# Nanobody mutations against a penicillinase repressor

The target was the penicillinase repressor from Anaerobutyricum hallii, possibly a single domain of it.

Target sequence: MTDSIIRLTKSEEKIMKMFWKQNGEPLTSSEVVEASPDRNWKASSVHLLLNSLLNKGVIEVRGFKRTAKNYARTFQPSLSKIESTYIILS

Starting nanobody, numbered sequentially along the chain: QVQLVESGGGLVQAGGSLRLSCAASGSISNFNNIGWYRQAPGKERELVAAIIVVFDGTYYADSVKGRFTISRDNAKNTVYLQMNSLKPEDTAVYYCAALDAEDKRRYWGQGTQVTVSS

In silico complex, binder last:
């Protein structure tokens, strides 16, 4: 019915691989950077990349984590999306 | 056409172990994902563990984390589920399932019964 094919960039692929190495545990953007020591993307781009992955539906906001002065969204990969959608890597 | 054949089910006492095998008719690298579902009588089928092939990762349901381990042998086109510390709640028919990359269909095996007695 809807498009069941999603194309990911190499940076997006790296982030998704990091998430699935951690069993899809929810992470803040800071934790995504910290969990990606071998990243091929700049730490300053993490929010742009996560928003792109959200728009593609391959990750979702799971909840919020309190930080020192703020709340930070936590993100996790979408199990239902991986089960139903063919994903193309660059 | 993908064929998936499960084996390794059986009767085991609580605390015991079993290893399930899923032999695929084609290369596992051709799947987006491949893994194990289970269905107990009167319950809905649930995903237990999967290899997220496209991202080189794994998934485990909370109910089996730390007890079950999924693995693969690419040369044999086989996926394994090592089930340790089994509980009566793990009793179910276990199904191998895979999302094929080429035709974008999900294929299912016939299932193998696992029974854990208390």
């Amino acid at each position: 019915m809807t498009d069941s094919i999603i194309r990911l960039t190499k940076s997006e692929e790296k982030i998704m691989k990091m998430f699935w190495k951690q069993n899809g545990e929810p992470l803040t953007s800071s934790e995504v950077v910290e969990a990606s020591p071998d990243r091929n993307w700049k730490a300053s781009s993490v929010h742009l990349l996560l928003n792109s992955l959200l728009n593609k539906g391959v990750i979702e906001v799971r909840g919020f984590k309190r930080t020192a002065k703020n709340y930070a969204r936590t993100f996790q990969p979408s199990l239902s999306k991986i089960e139903s959608t063919y994903i193309i890597l660059s | 056409q993908v064929q998936l054949v499960e084996s390794g089910g059986g009767l085991v006492q609580a605390g015991g172990s079993l290893r399930l095998s899923c032999a695929a008719s084609g290369s596992i690298s051709n799947f987006n994902n491949i893994g194990w579902y289970r269905q107990a009588p009167g319950k809905e089928r649930e995903l237990v563990a999967a290899i997220i092939v496209v991202f080189d990762g794994t998934y485990y349901a909370d109910s089996v984390k730390g007890r079950f381990t999924i693995s693969r042998d690419n040369a044999k086109n086989t996926v394994y589920l090592q089930m340790n510390s089994l509980k009566p709640e793990d009793t179910a028919v276990y199904y191998c399932a895979a999302l094929d990359a080429e035709d974008k269909r999900r294929y299912w095996g016939q299932g193998t019964q696992v029974t854990v007695s208390s």

All structures and outcomes here are computed predictions, with no affinity measurements behind them.

## Round 1: Ile52→Val + Gly57→Thr + Arg106→Thr

Ile52→Val + Gly57→Thr in CDR2, with Arg106→Thr in CDR3, ranked far below the parent (the best design so far) and was dropped. Ile52 had rested against target Trp20 and Ile82, Gly57 had grazed Trp20, and Arg106 had hydrogen-bonded to the backbone of target Glu83. The variant could not be placed reliably. Shorter side chains at 52 and 106, or added bulk at 57, could each have been responsible.

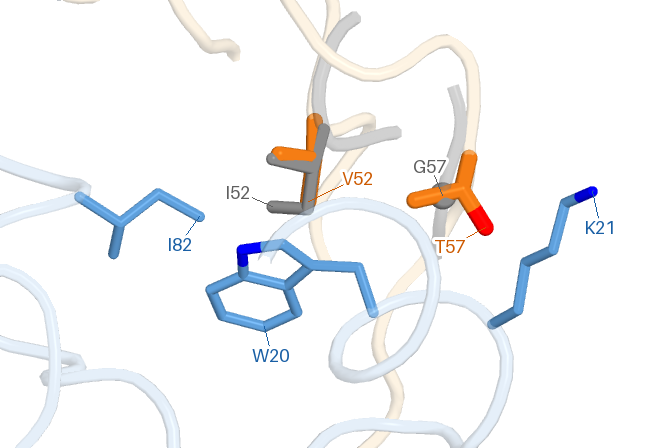
Ile52→Val + Gly57→Thr with target Trp20, Lys21 and Ile82, showing old side chains in gray, new ones in orange and target residues in blue. The close-ups each come from a single predicted structure, whose polar contacts are dashed; some don't hold up in repeat predictions, and the text doesn't count them.

## Round 2: Tyr59→Phe

Tyr59→Phe in CDR2 ranked about level with the parent, which stayed in place. Both rings lay against target Trp20 and Leu79, suggesting that the tyrosine hydroxyl added little on this hydrophobic surface.

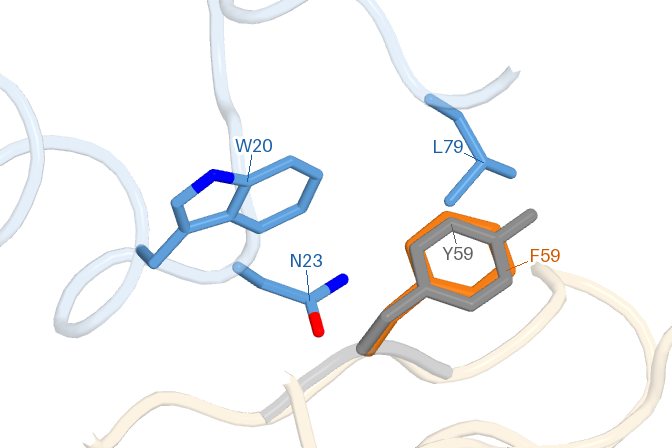
Tyr59→Phe with target Trp20, Asn23 and Leu79.

## Round 3: Phe55→Asp

Phe55→Asp in CDR2 was a large predicted loss and was discarded. The phenylalanine had nestled among target Leu8, Met16, Lys17, Trp20, Ile82 and Ile87, a mostly hydrophobic pocket between helices and strands. With aspartate, no credible complex emerged. A small charged group would probably fill this pocket poorly and pay heavily for shedding water, even with Lys17 nearby.

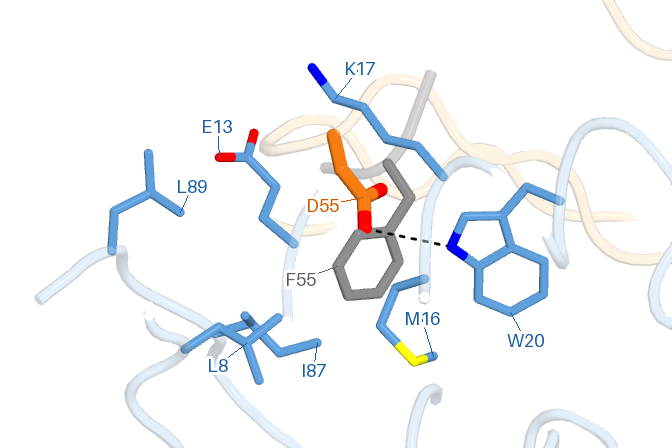
Phe55→Asp with target Leu8, Glu13, Met16, Lys17, Trp20, Ile87 and Leu89.

## Round 4: Phe55→Gln

Phe55→Gln also ranked far worse, so the parent kept its phenylalanine. Again the binder's position was left uncertain. Glutamine is longer than aspartate and neutral, so charge alone seems an insufficient explanation. The pocket beside target Met16 and Trp20 more likely needed a large nonpolar surface.

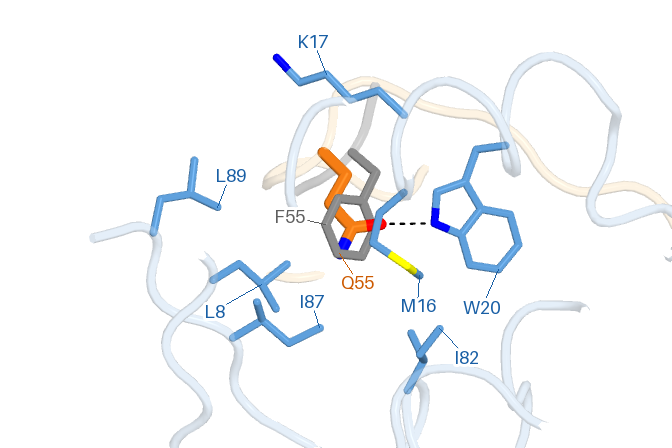
Phe55→Gln with target Leu8, Met16, Lys17, Trp20, Ile82, Ile87 and Leu89.

## Round 5: Asn32→Ser

Asn32→Ser in CDR1 ranked higher and became the parent. Asparagine had touched target Tyr86, whereas the smaller serine made no lasting contact. Elsewhere, binder Leu99 came against target Glu83, and Arg106 formed a salt bridge with it. The binder gave up hydrogen bonds from Asn33 to the target's Ile82 backbone and from Tyr37 to Glu83, along with Leu47's contact with target Leu79. The predicted benefit may therefore have been indirect, with CDR3 settling closer to Glu83.

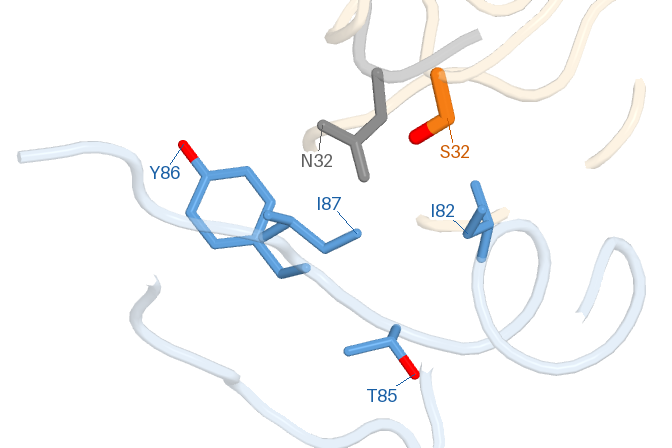
Asn32→Ser with target Ile82, Thr85, Tyr86 and Ile87.

## Round 6: Asp100→Ser

Asp100→Ser in CDR3 was a poorer predicted binder and was set aside. Neither side chain engaged the target consistently, but the surrounding changes of round 5 were reversed. Binder Asn33, Tyr37 and Leu47 recovered their contacts, while Leu99's contact and Arg106's salt bridge with target Glu83 disappeared. In this parent, aspartate may have helped position the loop.

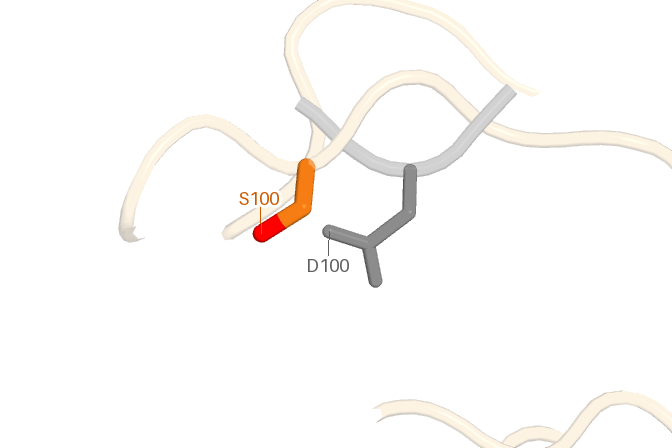
Asp100→Ser, with no target residue near enough to be drawn.

## Round 7: Phe55→Pro + Tyr59→Phe + Leu99→Ala

Phe55→Pro + Tyr59→Phe in CDR2, with Leu99→Ala in CDR3, ranked much lower and was not kept. In the parent, Phe55 filled the pocket, Tyr59 met target Trp20 and Leu99 met target Glu83. The variant had no dependable binding mode. Proline, which removes the aromatic ring and constrains the backbone, was a likely cause given rounds 3 and 4, though trimming Leu99 may have contributed.

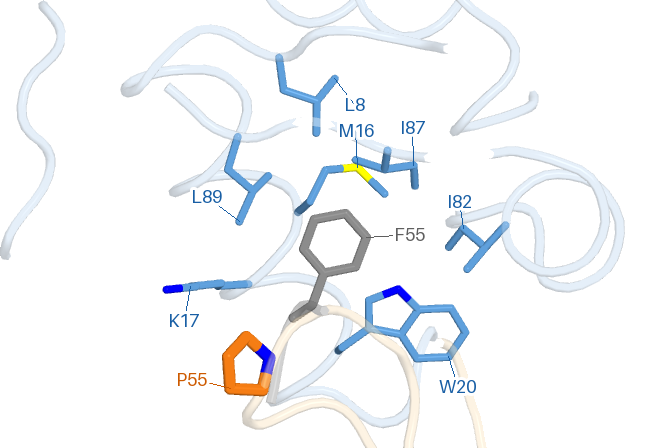
Phe55→Pro, laid onto the earlier design's pose, with target Leu8, Met16, Lys17, Trp20, Ile82, Ile87 and Leu89.

## Round 8: Asn33→Phe + Tyr59→Ser + Asp100→Ser

Asn33→Phe + Tyr59→Ser + Asp100→Ser, one mutation in each CDR, gave a predicted gain and was carried forward. Asn33 had only brushed target Glu83, while Phe33 leaned against it. Ser59 kept tyrosine's contact with target Trp20 and added Leu79, and Ser100 lightly touched target Tyr86.

The binder also shifted. Its framework Tyr37 now lay against Glu83 and hydrogen-bonded to it, and Ile52 reached Leu79. The hydrogen bond from binder Tyr60 to target Asn23 and the salt bridge from Lys65 to target Glu25 were lost, but so was a like-charge approach between binder Asp62 and Glu25. A closer fit against the helix bearing Leu79 and Glu83 may explain the gain. No single mutation can be credited, and Ser100 alone had ranked lower.

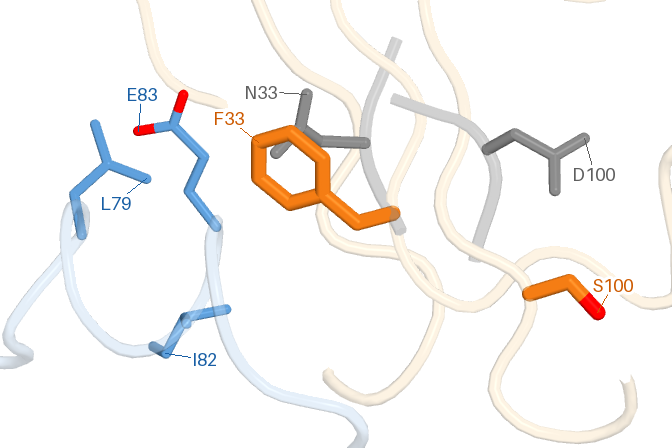
Asn33→Phe + Asp100→Ser with target Leu79, Ile82 and Glu83.

## Round 9: Phe33→Asn + Ile52→Trp + Leu99→Phe

Phe33→Asn + Ile52→Trp + Leu99→Phe, again spanning the CDRs, was predicted to destabilize the complex severely and was dropped. Phe33 had contacted target Glu83, Ile52 had fitted among Trp20, Leu79 and Ile82, and Leu99 had met Tyr86. No trustworthy placement remained. The larger rings at 52 and 99 may have crowded the interface, but their effects could not be separated from the reversion at 33.

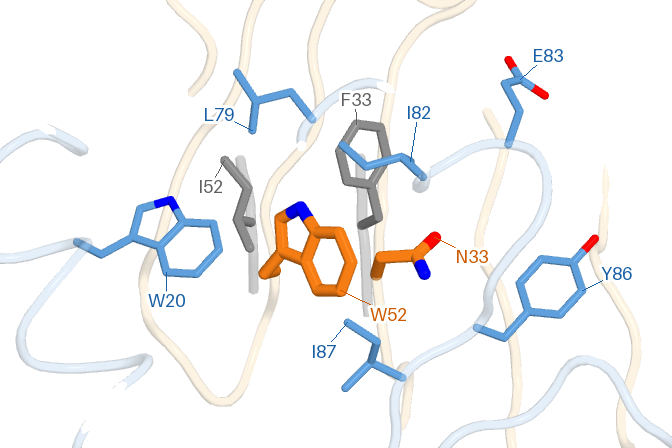
Ile52→Trp + Phe33→Asn with target Trp20, Leu79, Ile82, Glu83, Tyr86 and Ile87.

## Round 10: Gly57→Ala

With Gly57→Ala in CDR2, the design ranked lower, and glycine stayed. The added methyl turned a glancing contact with target Trp20 into a fuller one, but binder Ile52 lost touch with target Ile82. Even this small side chain may have propped the loop away from the target or disfavored a backbone shape that suits glycine.

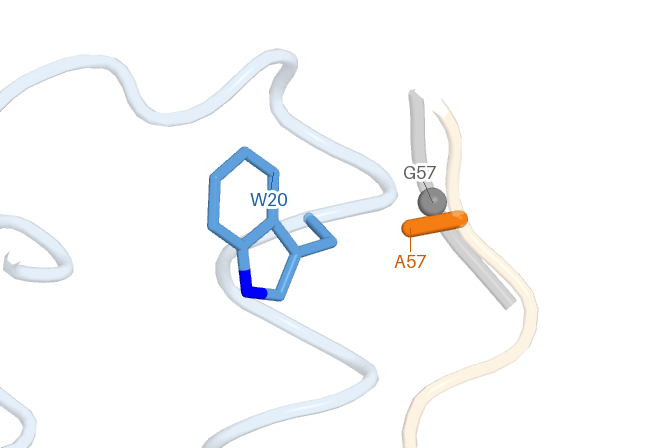
Gly57→Ala with target Trp20.

## Round 11: Phe33→Arg + Phe55→Lys + Arg106→Tyr

A large predicted loss followed Phe33→Arg + Phe55→Lys + Arg106→Tyr, leaving the parent unchanged. The mutations replaced the CDR1 ring against target Glu83, the CDR2 ring in the pocket, and the CDR3 arginine that paired with target Asp3 and hydrogen-bonded to the Glu83 backbone. The complex could not be modelled with confidence. Lysine would plausibly suit the hydrophobic pocket badly, although the other mutations also disturbed established contacts.

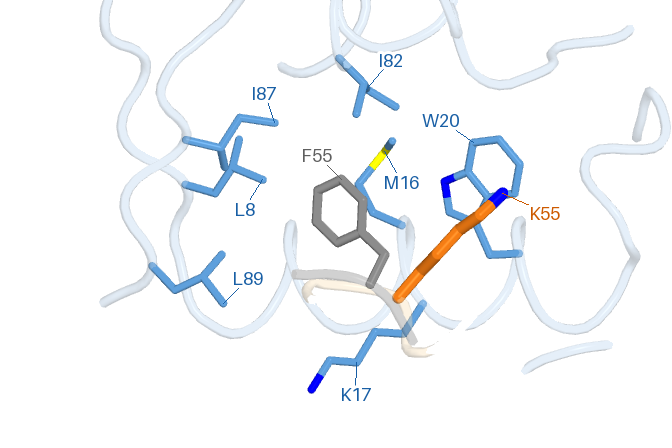
Phe55→Lys, laid onto the earlier design's pose, with target Leu8, Met16, Lys17, Trp20, Ile82, Ile87 and Leu89.

## Round 12: Phe33→Met

Phe33→Met in CDR1 ranked worse and was not adopted. Methionine still met target Glu83, but binder Ile52 no longer reached target Leu79. A flexible nonpolar chain could apparently occupy the site while supporting the neighboring contacts less well than a rigid ring.

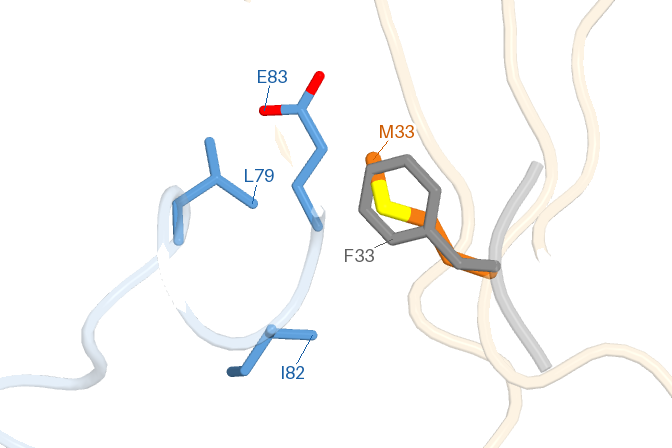
Phe33→Met with target Leu79, Ile82 and Glu83.

## Round 13: Leu99→Phe

Leu99→Phe in CDR3 made a much poorer predicted binder, so leucine remained. Both side chains touched target Tyr86. With phenylalanine, however, the backbone of binder Arg105 lost its hydrogen bond to Tyr86, and Ile52 separated from target Ile82. The ring was probably too bulky, keeping its own contact at the expense of others.

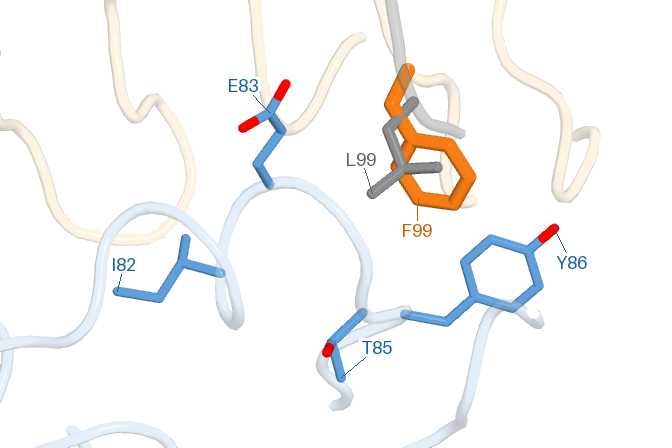
Leu99→Phe with target Ile82, Glu83, Thr85 and Tyr86.

## Round 14: Phe33→Pro + Ser59→Phe + Ala101→Tyr

Phe33→Pro + Ser59→Phe + Ala101→Tyr, one in each CDR, ranked far lower and was discarded. Pro33 kept the contact with target Glu83 and added Ile82, while Phe59 met Trp20 and Leu79 as serine had. Tyr101 retained alanine's contact with target Tyr86 and added a hydrogen bond to the Ile87 backbone.

Binder Tyr60 and Lys65 regained their links to target Asn23 and Glu25, and Arg106 formed a salt bridge with Glu83. But Tyr37 no longer lay against Glu83, and Ile52 lost Leu79 and Ile82. This resembled a partial reversal of round 8, suggesting that the new polar contacts could not make up for a looser fit on the helix.

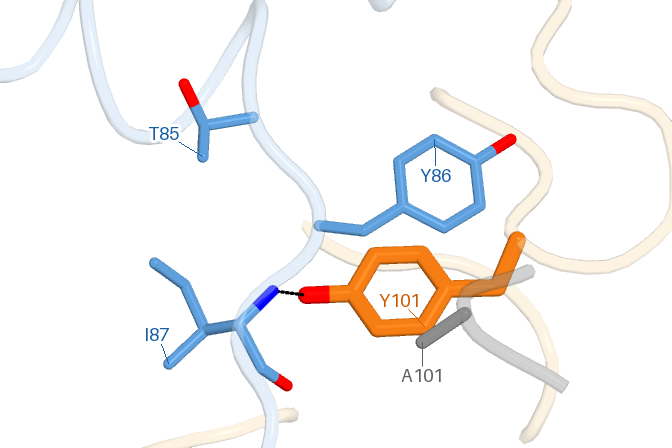
Ala101→Tyr with target Thr85, Tyr86 and Ile87.

## Round 15: Phe33→Lys

Phe33→Lys in CDR1 was predicted to destabilize the complex greatly and went no further. Although phenylalanine had sat against the acidic target Glu83, a positive charge there yielded no convincing complex. The position probably favored covering the glutamate's nonpolar stem over pairing with its charge, consistent with the smaller loss for methionine.

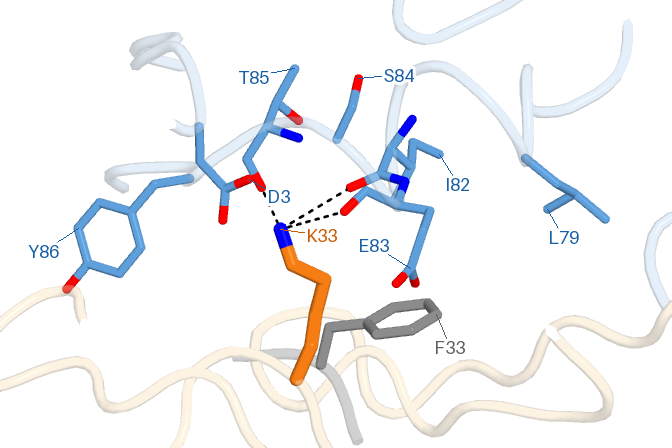
Phe33→Lys with target Asp3, Leu79, Ile82, Glu83, Ser84, Thr85 and Tyr86.

## Round 16: Leu99→Ile + Arg105→Asn

Leu99→Ile + Arg105→Asn in CDR3 ranked below the parent and was dropped. Residue 99 exchanged target Tyr86 for Thr2, and Asn105 had no stable contact. The backbone hydrogen bonds from binder residues 104 and 105 to Tyr86 both vanished, as did Ile52's contact with target Ile82. Either mutation could have drawn the loop away from the target's strand.

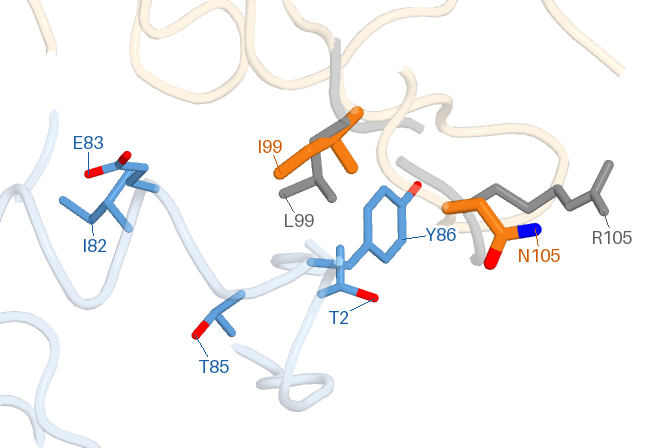
Leu99→Ile + Arg105→Asn with target Thr2, Ile82, Glu83, Thr85 and Tyr86.

## Round 17: Gly57→Ser + Leu99→Phe

Gly57→Ser in CDR2 with Leu99→Phe in CDR3 ranked far worse, and the parent stood. Ser57 pressed on target Trp20 where glycine had skimmed it, and residue 99 moved from target Tyr86 to Glu83 and Ser84. Binder Asp56 lost its salt bridge to target Lys17. Phe99 alone had already brought a large predicted loss, so serine's share was unclear.

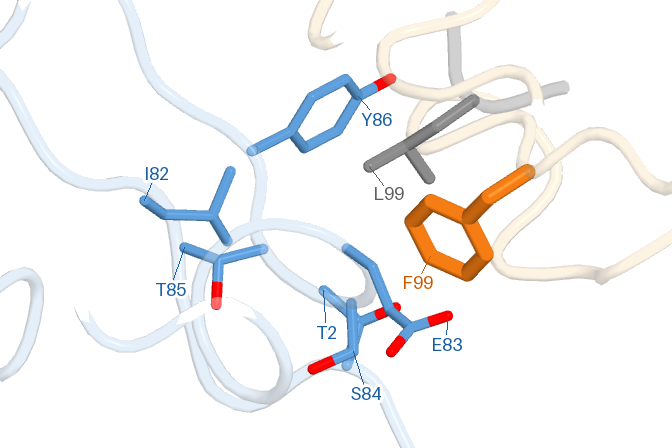
Leu99→Phe with target Thr2, Ile82, Glu83, Ser84, Thr85 and Tyr86.

## Round 18: Phe55→Tyr + Arg106→Lys

Phe55→Tyr in CDR2 with Arg106→Lys in CDR3 produced a large predicted loss and was not retained. Tyr55 kept the pocket contacts except target Lys17, which also lost its salt bridge to binder Asp56. Lys106 still hydrogen-bonded to the target's Glu83 backbone but no longer paired with Asp3, and binder Tyr37 lost its close fit against Glu83. A hydroxyl in a nonpolar pocket and lysine's shorter reach were both plausible costs of these conservative mutations.

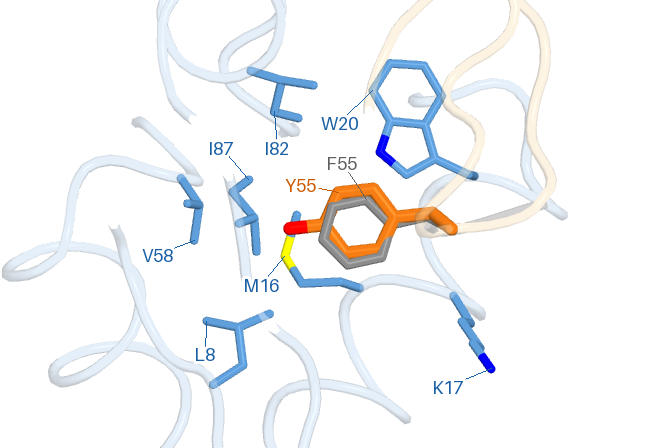
Phe55→Tyr with target Leu8, Met16, Lys17, Trp20, Val58, Ile82 and Ile87.

## Round 19: Phe31→Ile + Lys104→Phe

Phe31→Ile in CDR1 with Lys104→Phe in CDR3 ranked better and replaced the parent. Neither residue at 31 made sustained contact with the target. Phe104 kept lysine's contacts with target Ile5 and Tyr86 and extended to Ile88. Backbone hydrogen bonding to Tyr86 passed from binder residues 104 and 105 to Arg106. Binder Leu99 gained target Glu83, while Ala101 left Tyr86. An aromatic ring plausibly suited these hydrophobic strands better than lysine, though an indirect contribution from Ile31 could not be excluded.

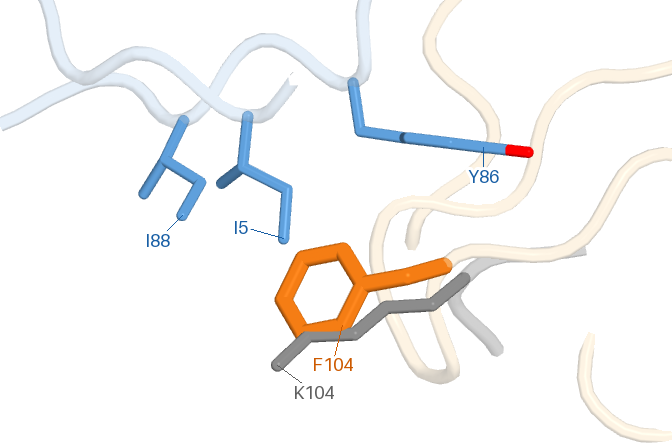
Lys104→Phe with target Ile5, Tyr86 and Ile88.

## The final design

The round 19 design was the best overall, ranking far above the start with a confidently predicted interface. It carried Phe31→Ile + Asn32→Ser + Asn33→Phe + Tyr59→Ser + Asp100→Ser + Lys104→Phe.

Final sequence: QVQLVESGGGLVQAGGSLRLSCAASGSISNISFIGWYRQAPGKERELVAAIIVVFDGTSYADSVKGRFTISRDNAKNTVYLQMNSLKPEDTAVYYCAALSAEDFRRYWGQGTQVTVSS

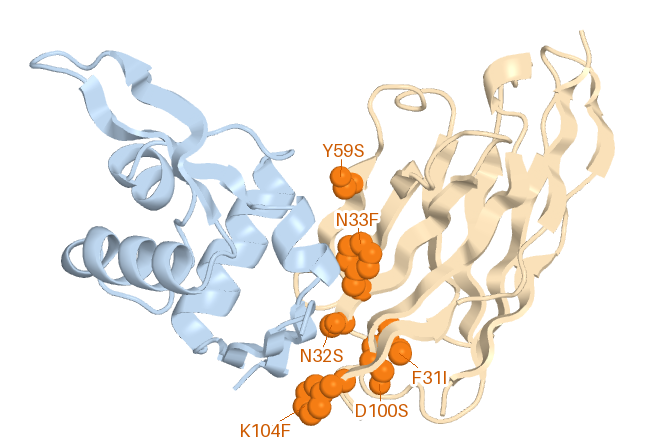
The whole final complex, with the target in pale blue, the binder in pale orange and side chains that differ from the start as orange spheres.

## What this target wants from a binder

The predictions favored a hydrophobic CDR2 anchor, with Phe55 in the pocket formed by target Leu8, Met16, Lys17, Trp20, Ile82 and Ile87. Around it, medium-sized aliphatic side chains covered the target, Ile52 at Trp20, Leu79 and Ile82, and Val54 at Ile87 and Leu89. Binder Asp56 paired with Lys17 at the rim, and position 57 did best as glycine. Position 59 did not need a ring in the final arrangement.

On the neighboring helix, the predictions favored enclosing target Glu83 with binder Phe33, Leu99 and a hydrogen-bonding Tyr37, while framework Leu47 met Leu79. Along the strands, the best design placed an aromatic residue at 104 against target Ile5, Tyr86 and Ile88. Its Arg106 reached target Asp3 and hydrogen-bonded to Glu83 and Tyr86. The evidence for Phe104 and Arg106 came only from combined mutations.

The predictions argued against polar or charged residues at 55, lysine at 33, phenylalanine at 99 and even a methyl group at 57. Several lower-ranked designs kept or added contacts at the mutated site while loosening Ile52's hold on target Leu79 or Ile82, so new contacts are best judged by whether that central fit survives.